The target is a bacterial sensory transduction regulator from Corynebacterium.

Target sequence: MNPTPITLERVSAALAANGVDSEQLADYPILYAFLNGHELTVELRNELLQYCFVIQHLYWELPDDYHDFKNLDEVFAWVDTHNQPSNLLGNYSLDFADNEDGAFAAVNHTIPARVGITDEQLTALTGRIIADLTKRVEIMTTAFNWEEP

Starting minibinder sequence: MRKDMTEEEVDELEDRILEEFSDAMKAYDNGDKEKSRKEAFEGKLRLFRYLKENTGFSFEEIEDIVEMGARAILRKMFRRKQKKLQQ

Co-folded model of the target and the binder:
């Protein structure tokens, strides 16, 4: 079987081979899936393939007496200390929705899409990436005792 | 975004947002947080498809609308939970 560049169709098949059903929204180059209580996206952009688990939405500001979320400074500090150079497969991020009223914590892994890879290799790589990112989701959710899945 | 929508179109969008997240709200009210999260994810995808098929909005505009709708639903869910706890 000849190695070929990565396409979203091949990634969708690799996800399915790992037991993960995915959907592409319209013609946008992103696959969406729900796995182990979390949103997984896989985006192909600028010849880079990025796997991303959303760990936790840090809820948009709510009325007084309803807001019960941790200080974002603590999340920033945690992300900074846990993104070590020795972490080869995943990096945590804290992303803001236009800095208006919300943020979300995520963990990401990016690989080049132009490199030739067989379907068997892509399936194995996808499975390994998902397993590592799933572990990293669990580490962060445990660290902050987030009860919302 | 508001500049390009009539009041009727805004009302229809608000009704659609409530509809697409209704199962997530029911699961949350029942204490099933895992199901609520899954249903919210599914509702998000359905709302995105609706907007893509029924408007001329860009992907970024659709993302903004979907996230704004999710925030409004989350606010509604928390208000209902707080009222229940104060009873």
């Amino acid at each position: 079987m000849n190695p070929t560049p990565i396409t979203l169709e091949r990634v969708s098949a690799a996800l399915a081979a790992n037991g993960v059903d995915s959907e592409q929204l319209a013609d946008y180059p992103i696959l969406y899936a729900f796995l182990n209580g979390h949103e997984l996206t896989v985006e192909l952009r600028n010849e880079l393939l990025q796997y991303c688990f959303v760990i936790q939405h840090l809820y948009w500001e709510l009325p007084d007496d309803y807001h019960d979320f941790k200080n974002l400074d603590e999340v920033f500090a945690w992300v900074d200390t846990h993104n070590q150079p020795s972490n080869l497969l995943g990096n945590y991020s804290l992303d803001f929705a236009d800095n208006e009223d919300g943020a979300f914590a995520a963990v990401n892994h990016t690989i080049p899409a132009r490199v030739g890879i067989t379907d068997e290799q892509l399936t194995a790589l996808t499975g390994r990436i998902i397993a590592d990112l799933t572990k990293r989701v669990e580490i962060m959710t445990t660290a902050f005792n987030w009860e919302e899945p | 975004m508001r500049k390009d929508m009539t009041e009727e179109e805004v009302d229809e969008l608000e009704d659609r947002i409530l509809e697409e997240f209704s199962d997530a709200m029911k699961a949350y009210d029942n204490g099933d947080k895992e199901k609520s999260r899954k249903e919210a994810f599914e509702g998000k995808l359905r709302l995105f498809r609706y907007l893509k098929e029924n408007t001329g909005f860009s992907f970024e505009e659709i993302e903004d609308i979907v996230e704004m709708g999710a925030r409004a639903i989350l606010r509604k869910m928390f208000r209902r939970k707080q009222k229940k706890l104060q009873q």

Every structure and binding effect described here is predicted by computation, not measured in a laboratory.

The starting design is the first baseline. Binder Arg49, in helix 2, forms a salt bridge with target Glu23, while Gln82, in helix 3, grazes target Asp65. What do the swaps R49Q and Q82E do?

Prediction: The effect is neutral, and the baseline stays. Gln49 gives up the bridge, and Glu82 puts a negative charge near target Asp64. New contacts elsewhere, including with target Trp60, may offset these apparent costs.

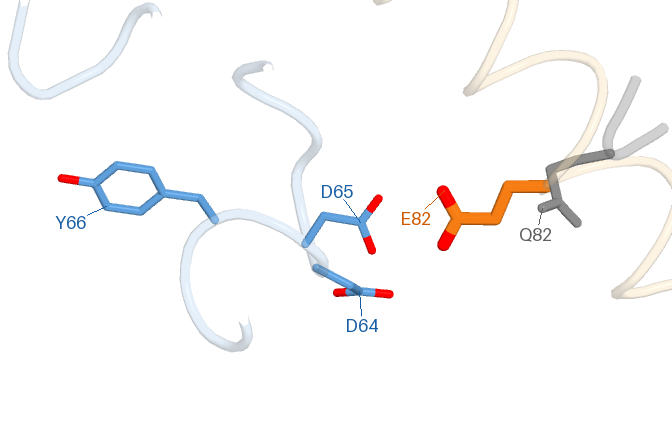
Q82E near target Asp64, Asp65 and Tyr66, with the old side chain gray, the new one orange and target residues blue. Dashes in these pictures mark polar contacts in a single prediction; some don't hold up in repeat predictions, and the text doesn't count them.

In helix 3, binder Phe59 rests against target Tyr28 and Ile30, and Arg71 pairs with target Asp101. How does a mutant with F59Y and R71V fare?

Prediction: Little changes, so neither swap is kept. The binder shifts, Tyr59 retains Tyr28 but not Ile30, and Val71 finds no lasting partner. The lost contacts do not explain the even result.

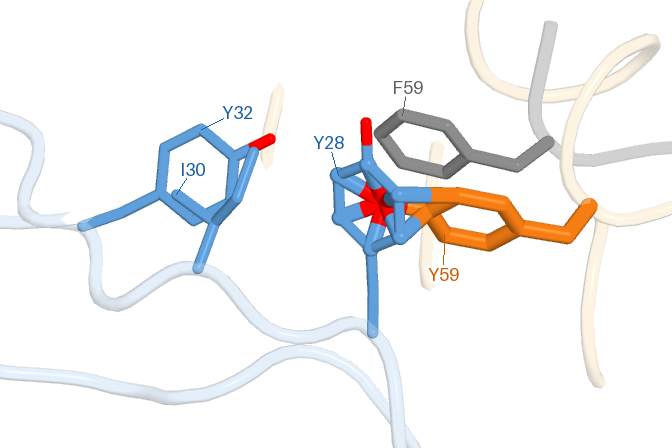
F59Y beside target Tyr28, Ile30 and Tyr32.

What if F59K alone replaces the binder ring that lies against target Tyr28 and Ile30?

Prediction: The effect is negative, and Phe59 stays. Lys59 still meets Tyr28 but loses Ile30. A charged tip probably suits this largely hydrophobic patch less well than a ring.

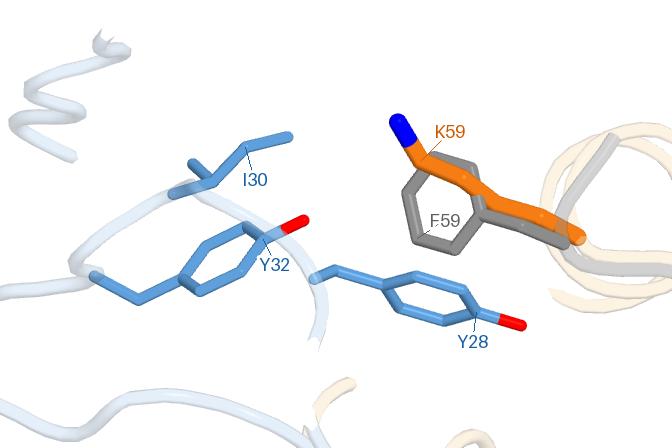
F59K with target Tyr28, Ile30 and Tyr32.

How does F59M, putting methionine at that same contact with target Tyr28 and Ile30, compare?

Prediction: This swap has a positive effect and enters the baseline. Met59 touches target Ala26 and Tyr28. Elsewhere, binder Glu63 gains a hydrogen bond to target Tyr28, and binder Lys33 engages target Trp146 and Glu147. Since methionine also loses Ile30, its advantage over lysine may lie in being flexible without carrying a charge.

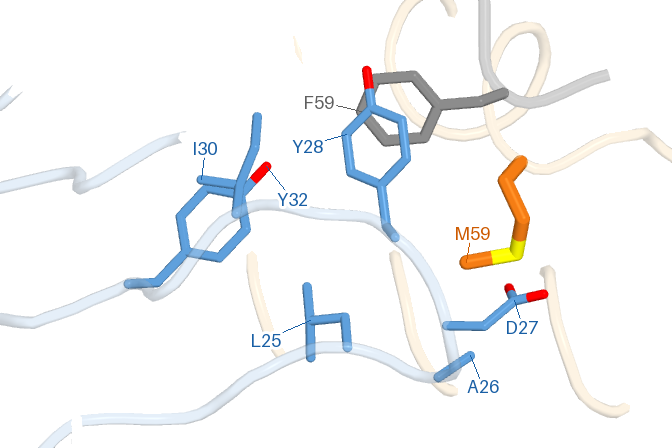
F59M among target Leu25, Ala26, Asp27, Tyr28, Ile30 and Tyr32.

Binder Met77, in helix 3, only brushes target Tyr59 and Pro149. What follows from M77F?

Prediction: A negative effect, so the swap is dropped. Phe77 makes no stable contact, and the binder moves, separating its Tyr28 from target Pro149 and its Phe78 from target Tyr59. The rigid ring may disturb how neighbouring residues sit.

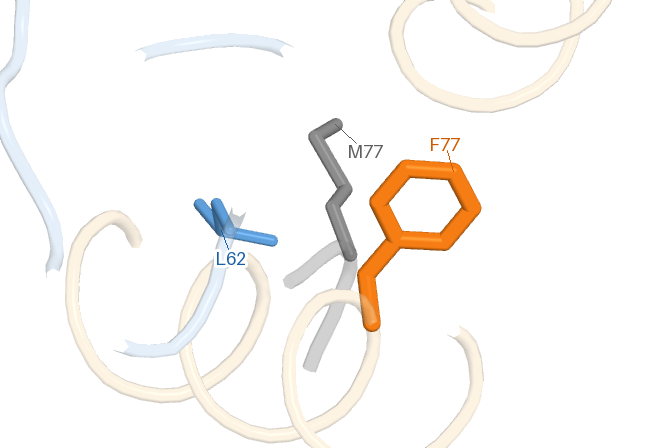
M77F near target Leu62, with the old binder superimposed on the new pose.

Binder Lys52, in helix 2, grazes target Ala26. In helix 3, Glu63 hydrogen-bonds to target Tyr28, and Met77 skims target Tyr59 and Pro149. What happens with K52E, E63A and M77F together?

Prediction: The combined effect is negative, and the baseline holds. Glu52 remains marginal, Ala63 touches Tyr28 without the hydrogen bond, and Phe77 again lacks a partner as the binder shifts. M77F was unfavorable alone, so the other swaps cannot be judged separately.

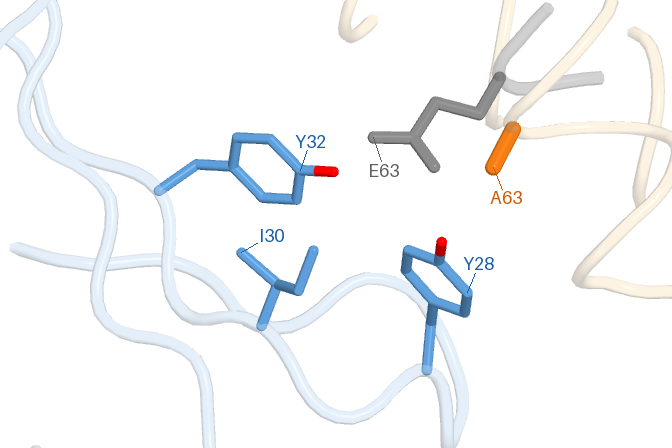
E63A near target Tyr28, Ile30 and Tyr32.

In the current baseline, binder Arg71 leans on target Ala97. What does R71V do by itself?

Prediction: Its effect is negative, and Arg71 stays. Val71 has no consistent target contact, and binder Met59 loses target Ala26. Valine is probably too short to reach this loop, although it made no net difference when paired with F59Y in the starting design.

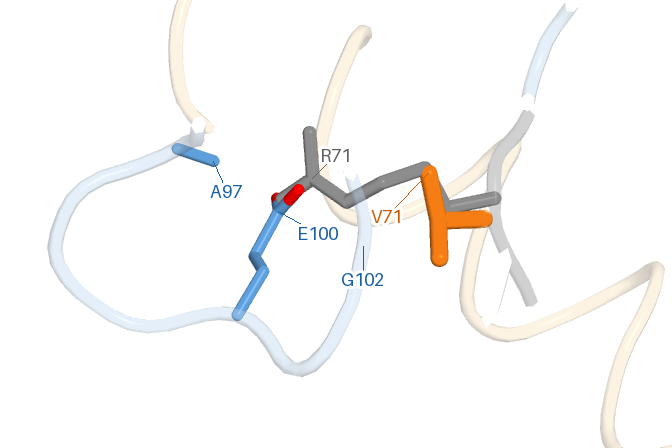
R71V facing target Ala97, Glu100 and Gly102.

Binder Phe48, in helix 2, contacts target Leu25, while Arg71 contacts target Ala97. How do F48R and R71H fare together?

Prediction: The effect is positive, and both join the baseline. In a shifted pose, Arg48 lies against target Tyr32 and forms a salt bridge with Glu39. His71 nestles against target Gly102 and Ala103 and hydrogen-bonds to the backbone of Leu58 and Ala103. Binder Tyr28, Lys33 and Arg37 gain polar contacts with target Glu148. Both new side chains plausibly help by combining packing with polar bonds, but the credit cannot be divided.

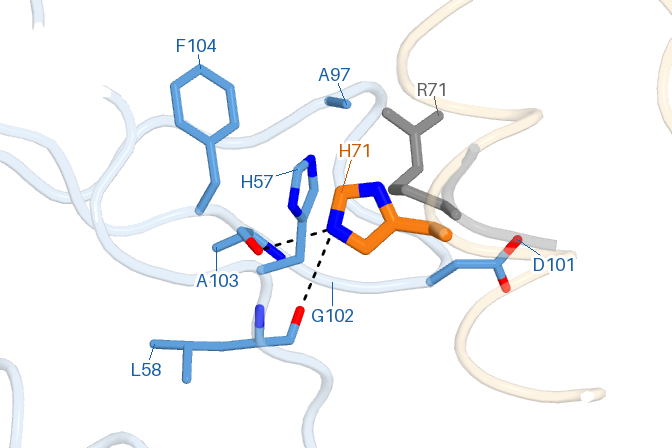
R71H among target His57, Leu58, Ala97, Gly102 and Ala103.

Along helix 2, binder Leu45 sits against target Tyr32, and Lys52 now pairs with target Asp27 and touches target Tyr28. What comes of L45Y and K52Y?

Prediction: A strongly negative effect rules this mutant out. No reliable binding pose emerges, so new contacts cannot be assigned. Tyrosine may crowd position 45, and it cannot supply the salt bridge at 52. Either swap could be responsible.

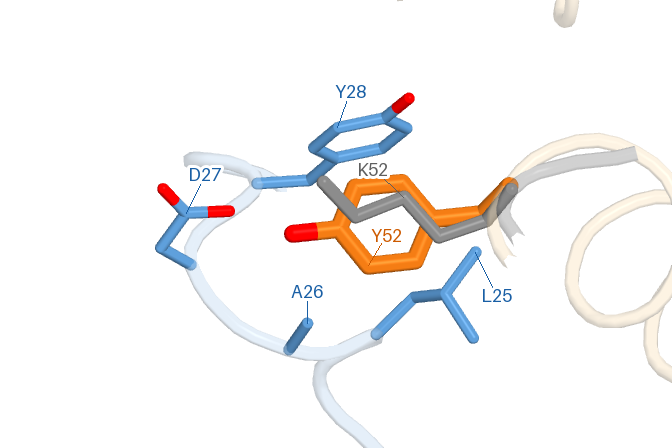
K52Y near target Leu25, Ala26, Asp27 and Tyr28, with the mutant superimposed on the baseline pose.

Binder Phe41, in helix 2, covers target Tyr32, Ala33, Phe34 and Glu39, while Glu63 now hydrogen-bonds to Tyr32. What is the effect of F41N with E63V?

Prediction: It is strongly negative, and both swaps are discarded. The binder cannot be placed with confidence. Small, polar asparagine probably cannot replace a ring spread across these target strands, though valine also removes the hydrogen-bonding group at 63.

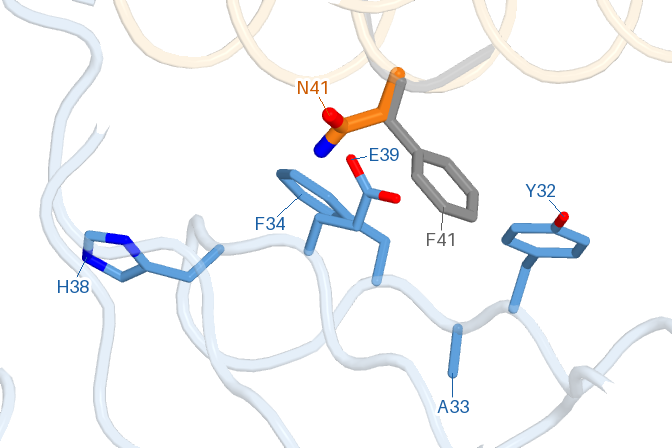
F41N by target Tyr32, Ala33, Phe34 and Glu39, with the mutant overlaid on the baseline pose.

Binder Ile62, in helix 3, touches target Tyr28. What happens when I62V shortens it by one carbon?

Prediction: There is no appreciable effect, and Ile62 remains. Val62 still reaches Tyr28, suggesting that either branched hydrophobic side chain can serve here.

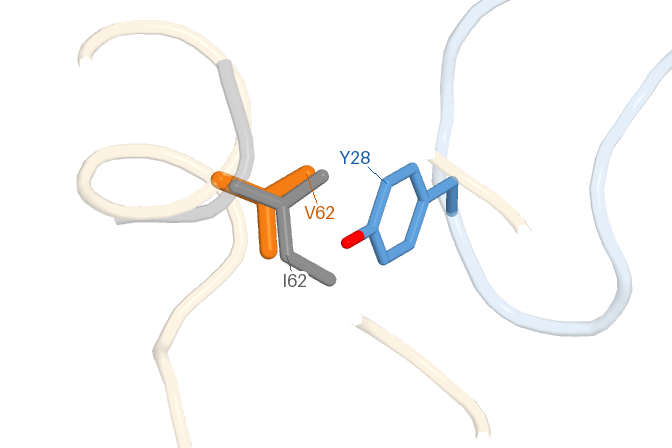
I62V next to target Tyr28.

Binder Met59 now contacts target Tyr28, Pro29 and Ile30, Ile62 contacts Tyr28, and His71 meets Leu58, Gly102 and Ala103. How does a mutant combining M59F, I62V and H71W compare?

Prediction: The effect is positive, making this the baseline. Phe59 and Val62 keep their predecessors' partners. Trp71 gives up histidine's backbone hydrogen bonds but spreads across target His57, Leu58, Tyr59, Ala97, Gly102 and Ala103. Binder Arg48 loses its bridge to target Glu39, while binder Glu67 leaves that like-charged residue. The broad tryptophan contact is a plausible source of the gain, but H71W is not tested alone.

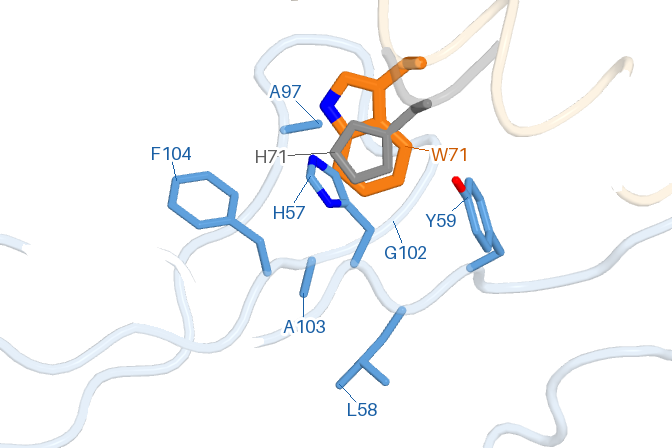
H71W among target His57, Leu58, Tyr59, Ala97, Gly102 and Ala103.

Binder Asp64, in helix 3, lies close to another negative charge, target Asp98. What does D64E do?

Prediction: The effect is neutral, leaving the baseline as it is. Glu64 remains near Asp98, so the longer side chain presumably leaves any repulsion in place.

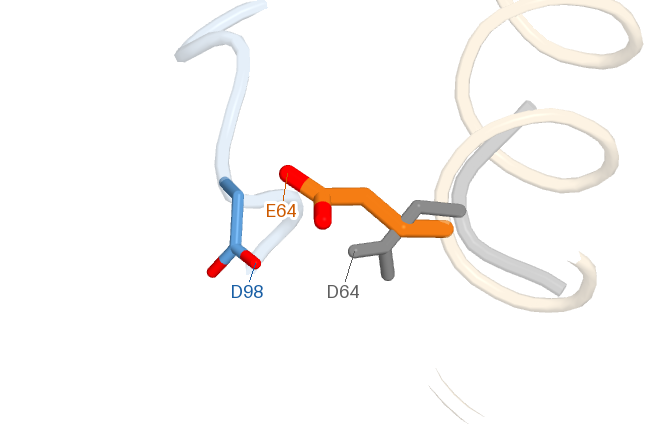
D64E near target Asp98.

Further along helix 3, binder Leu74 fits against target His57, Tyr59 and Pro149, and Arg75 forms a salt bridge with target Asp101. What results from L74F and R75Y?

Prediction: The pair has a negative effect and is set aside. Phe74 holds no steady contact, and Tyr75 merely grazes target Leu62. Binder Lys33 also loses its bridge to target Glu148. The rings seem unable to replace leucine's fit and arginine's charge, though their separate costs are unknown.

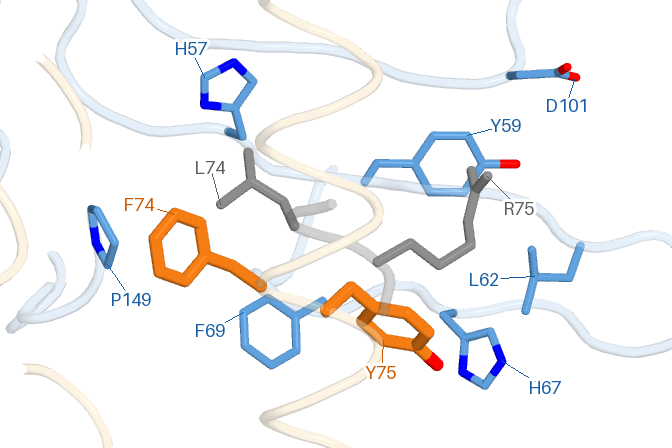
L74F and R75Y near target His57, Tyr59, Leu62, Asp101 and Pro149.

Binder Lys33, in helix 2, touches target Glu147 and pairs with Glu148. In helix 3, Phe78 contacts target Tyr59, Glu148 and Pro149, while Lys83 has no regular partner. How do K33R, F78R and K83R fare?

Prediction: The effect is about even, and none is kept. Arg33 preserves the Glu148 bridge, and Arg83 stays unengaged. Arg78 loses Tyr59 but bridges to target Asp68 and Glu148 and hydrogen-bonds to the Pro149 backbone. Charge pairing may compensate for lost aromatic packing in this acidic region.

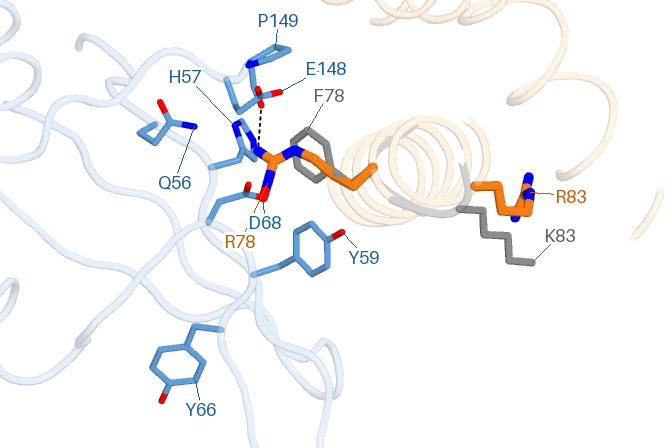
F78R and K83R, shown with target Tyr59, Asp68, Glu148 and Pro149.

Binder Phe41 spans target Tyr32, Ala33, Phe34 and Glu39, and binder Phe59 covers target Tyr28, Pro29 and Ile30. What do F41E and F59D do?

Prediction: Their effect is strongly negative, so both rings stay. No dependable pose is found. Each swap would put a charge on a largely hydrophobic patch, and Glu41 could also repel target Glu39. This fits the earlier losses involving F41N and F59K, without showing which swap matters more.

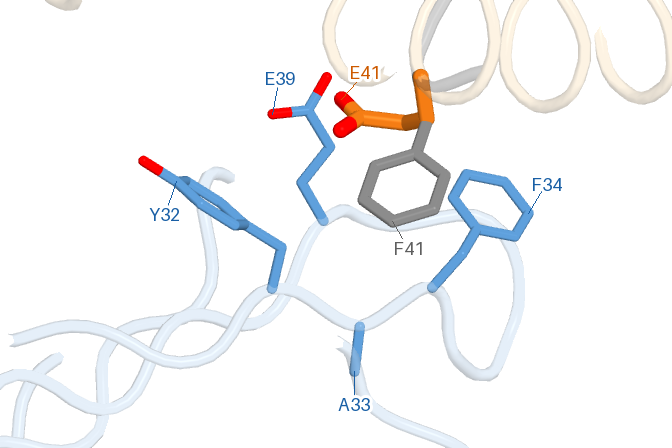
F41E by target Tyr32, Ala33, Phe34 and Glu39, with the mutant placed on the baseline pose.

In helix 3, binder Val62 touches target Tyr28, and Lys81 forms a salt bridge with target Glu148. What is the outcome of V62I with K81F?

Prediction: The effect is negative, and the baseline stands. Ile62 only skims Tyr28, Phe81 has no stable partner, and binder Tyr28 loses its contacts with target Glu148 and Pro149. Isoleucine and valine performed alike earlier, so removing the charge at 81 is the likelier cause, though that swap is not isolated.

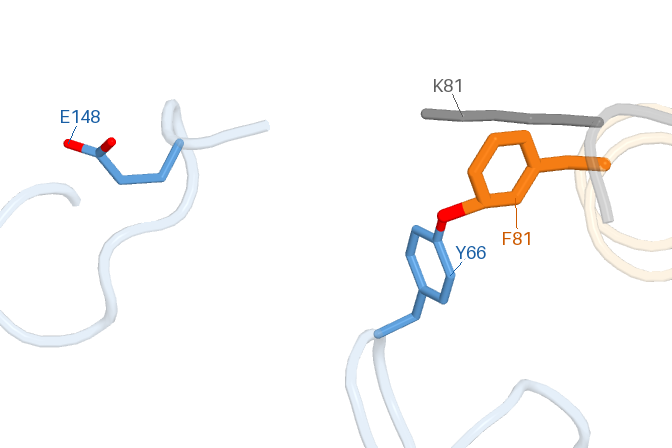
K81F near target Tyr66 and Glu148.

The best design overall is the mutant made with M59F, I62V and H71W. Because position 59 returns to phenylalanine, it differs from the start only by F48R, I62V and R71W. It is predicted to bind far better than the starting design, with a confidently modelled interface.

Final sequence: MRKDMTEEEVDELEDRILEEFSDAMKAYDNGDKEKSRKEAFEGKLRLRRYLKENTGFSFEEVEDIVEMGAWAILRKMFRRKQKKLQQ

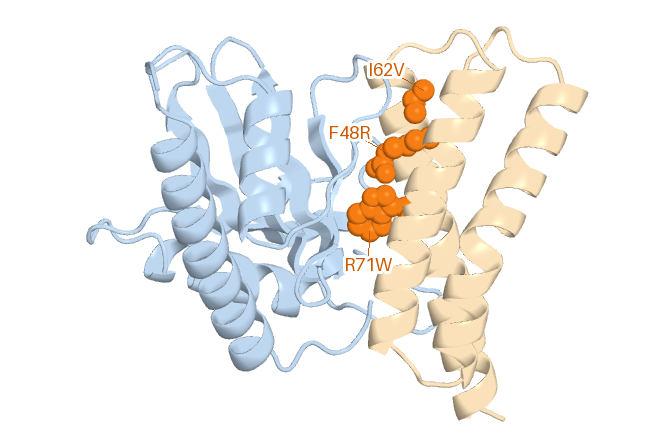
The whole final complex, with the target pale blue, the binder pale orange and side chains that differ from the start as orange spheres.

The predictions favor hydrophobic anchors bordered by charge pairs. Binder Phe41 covers the target strand around Tyr32 and Phe34, with Leu45 alongside. Position 59 suits phenylalanine or methionine against target Tyr28, and position 62 accepts valine or isoleucine. At 71, the favored designs have a ring reaching target Leu58, Gly102 and Ala103, with tryptophan in the best. Nearby, Leu74 fits against target His57 and Tyr59.

Around these anchors, the models favor positive binder side chains facing target acids: Lys33 and Lys81 at Glu148, Lys44 at Glu39, Lys52 at Asp27 and Arg75 at Asp101. Binder Arg48 and Glu63 hydrogen-bond to target Tyr32. The predictions argue against small polar or acidic residues at 41, charges at 59, valine at 71 and phenylalanine at 77. They also discourage aromatic replacements for Leu45, Lys52, Leu74, Arg75 and Lys81, although the evidence for these positions, as for 41, comes only from combined swaps.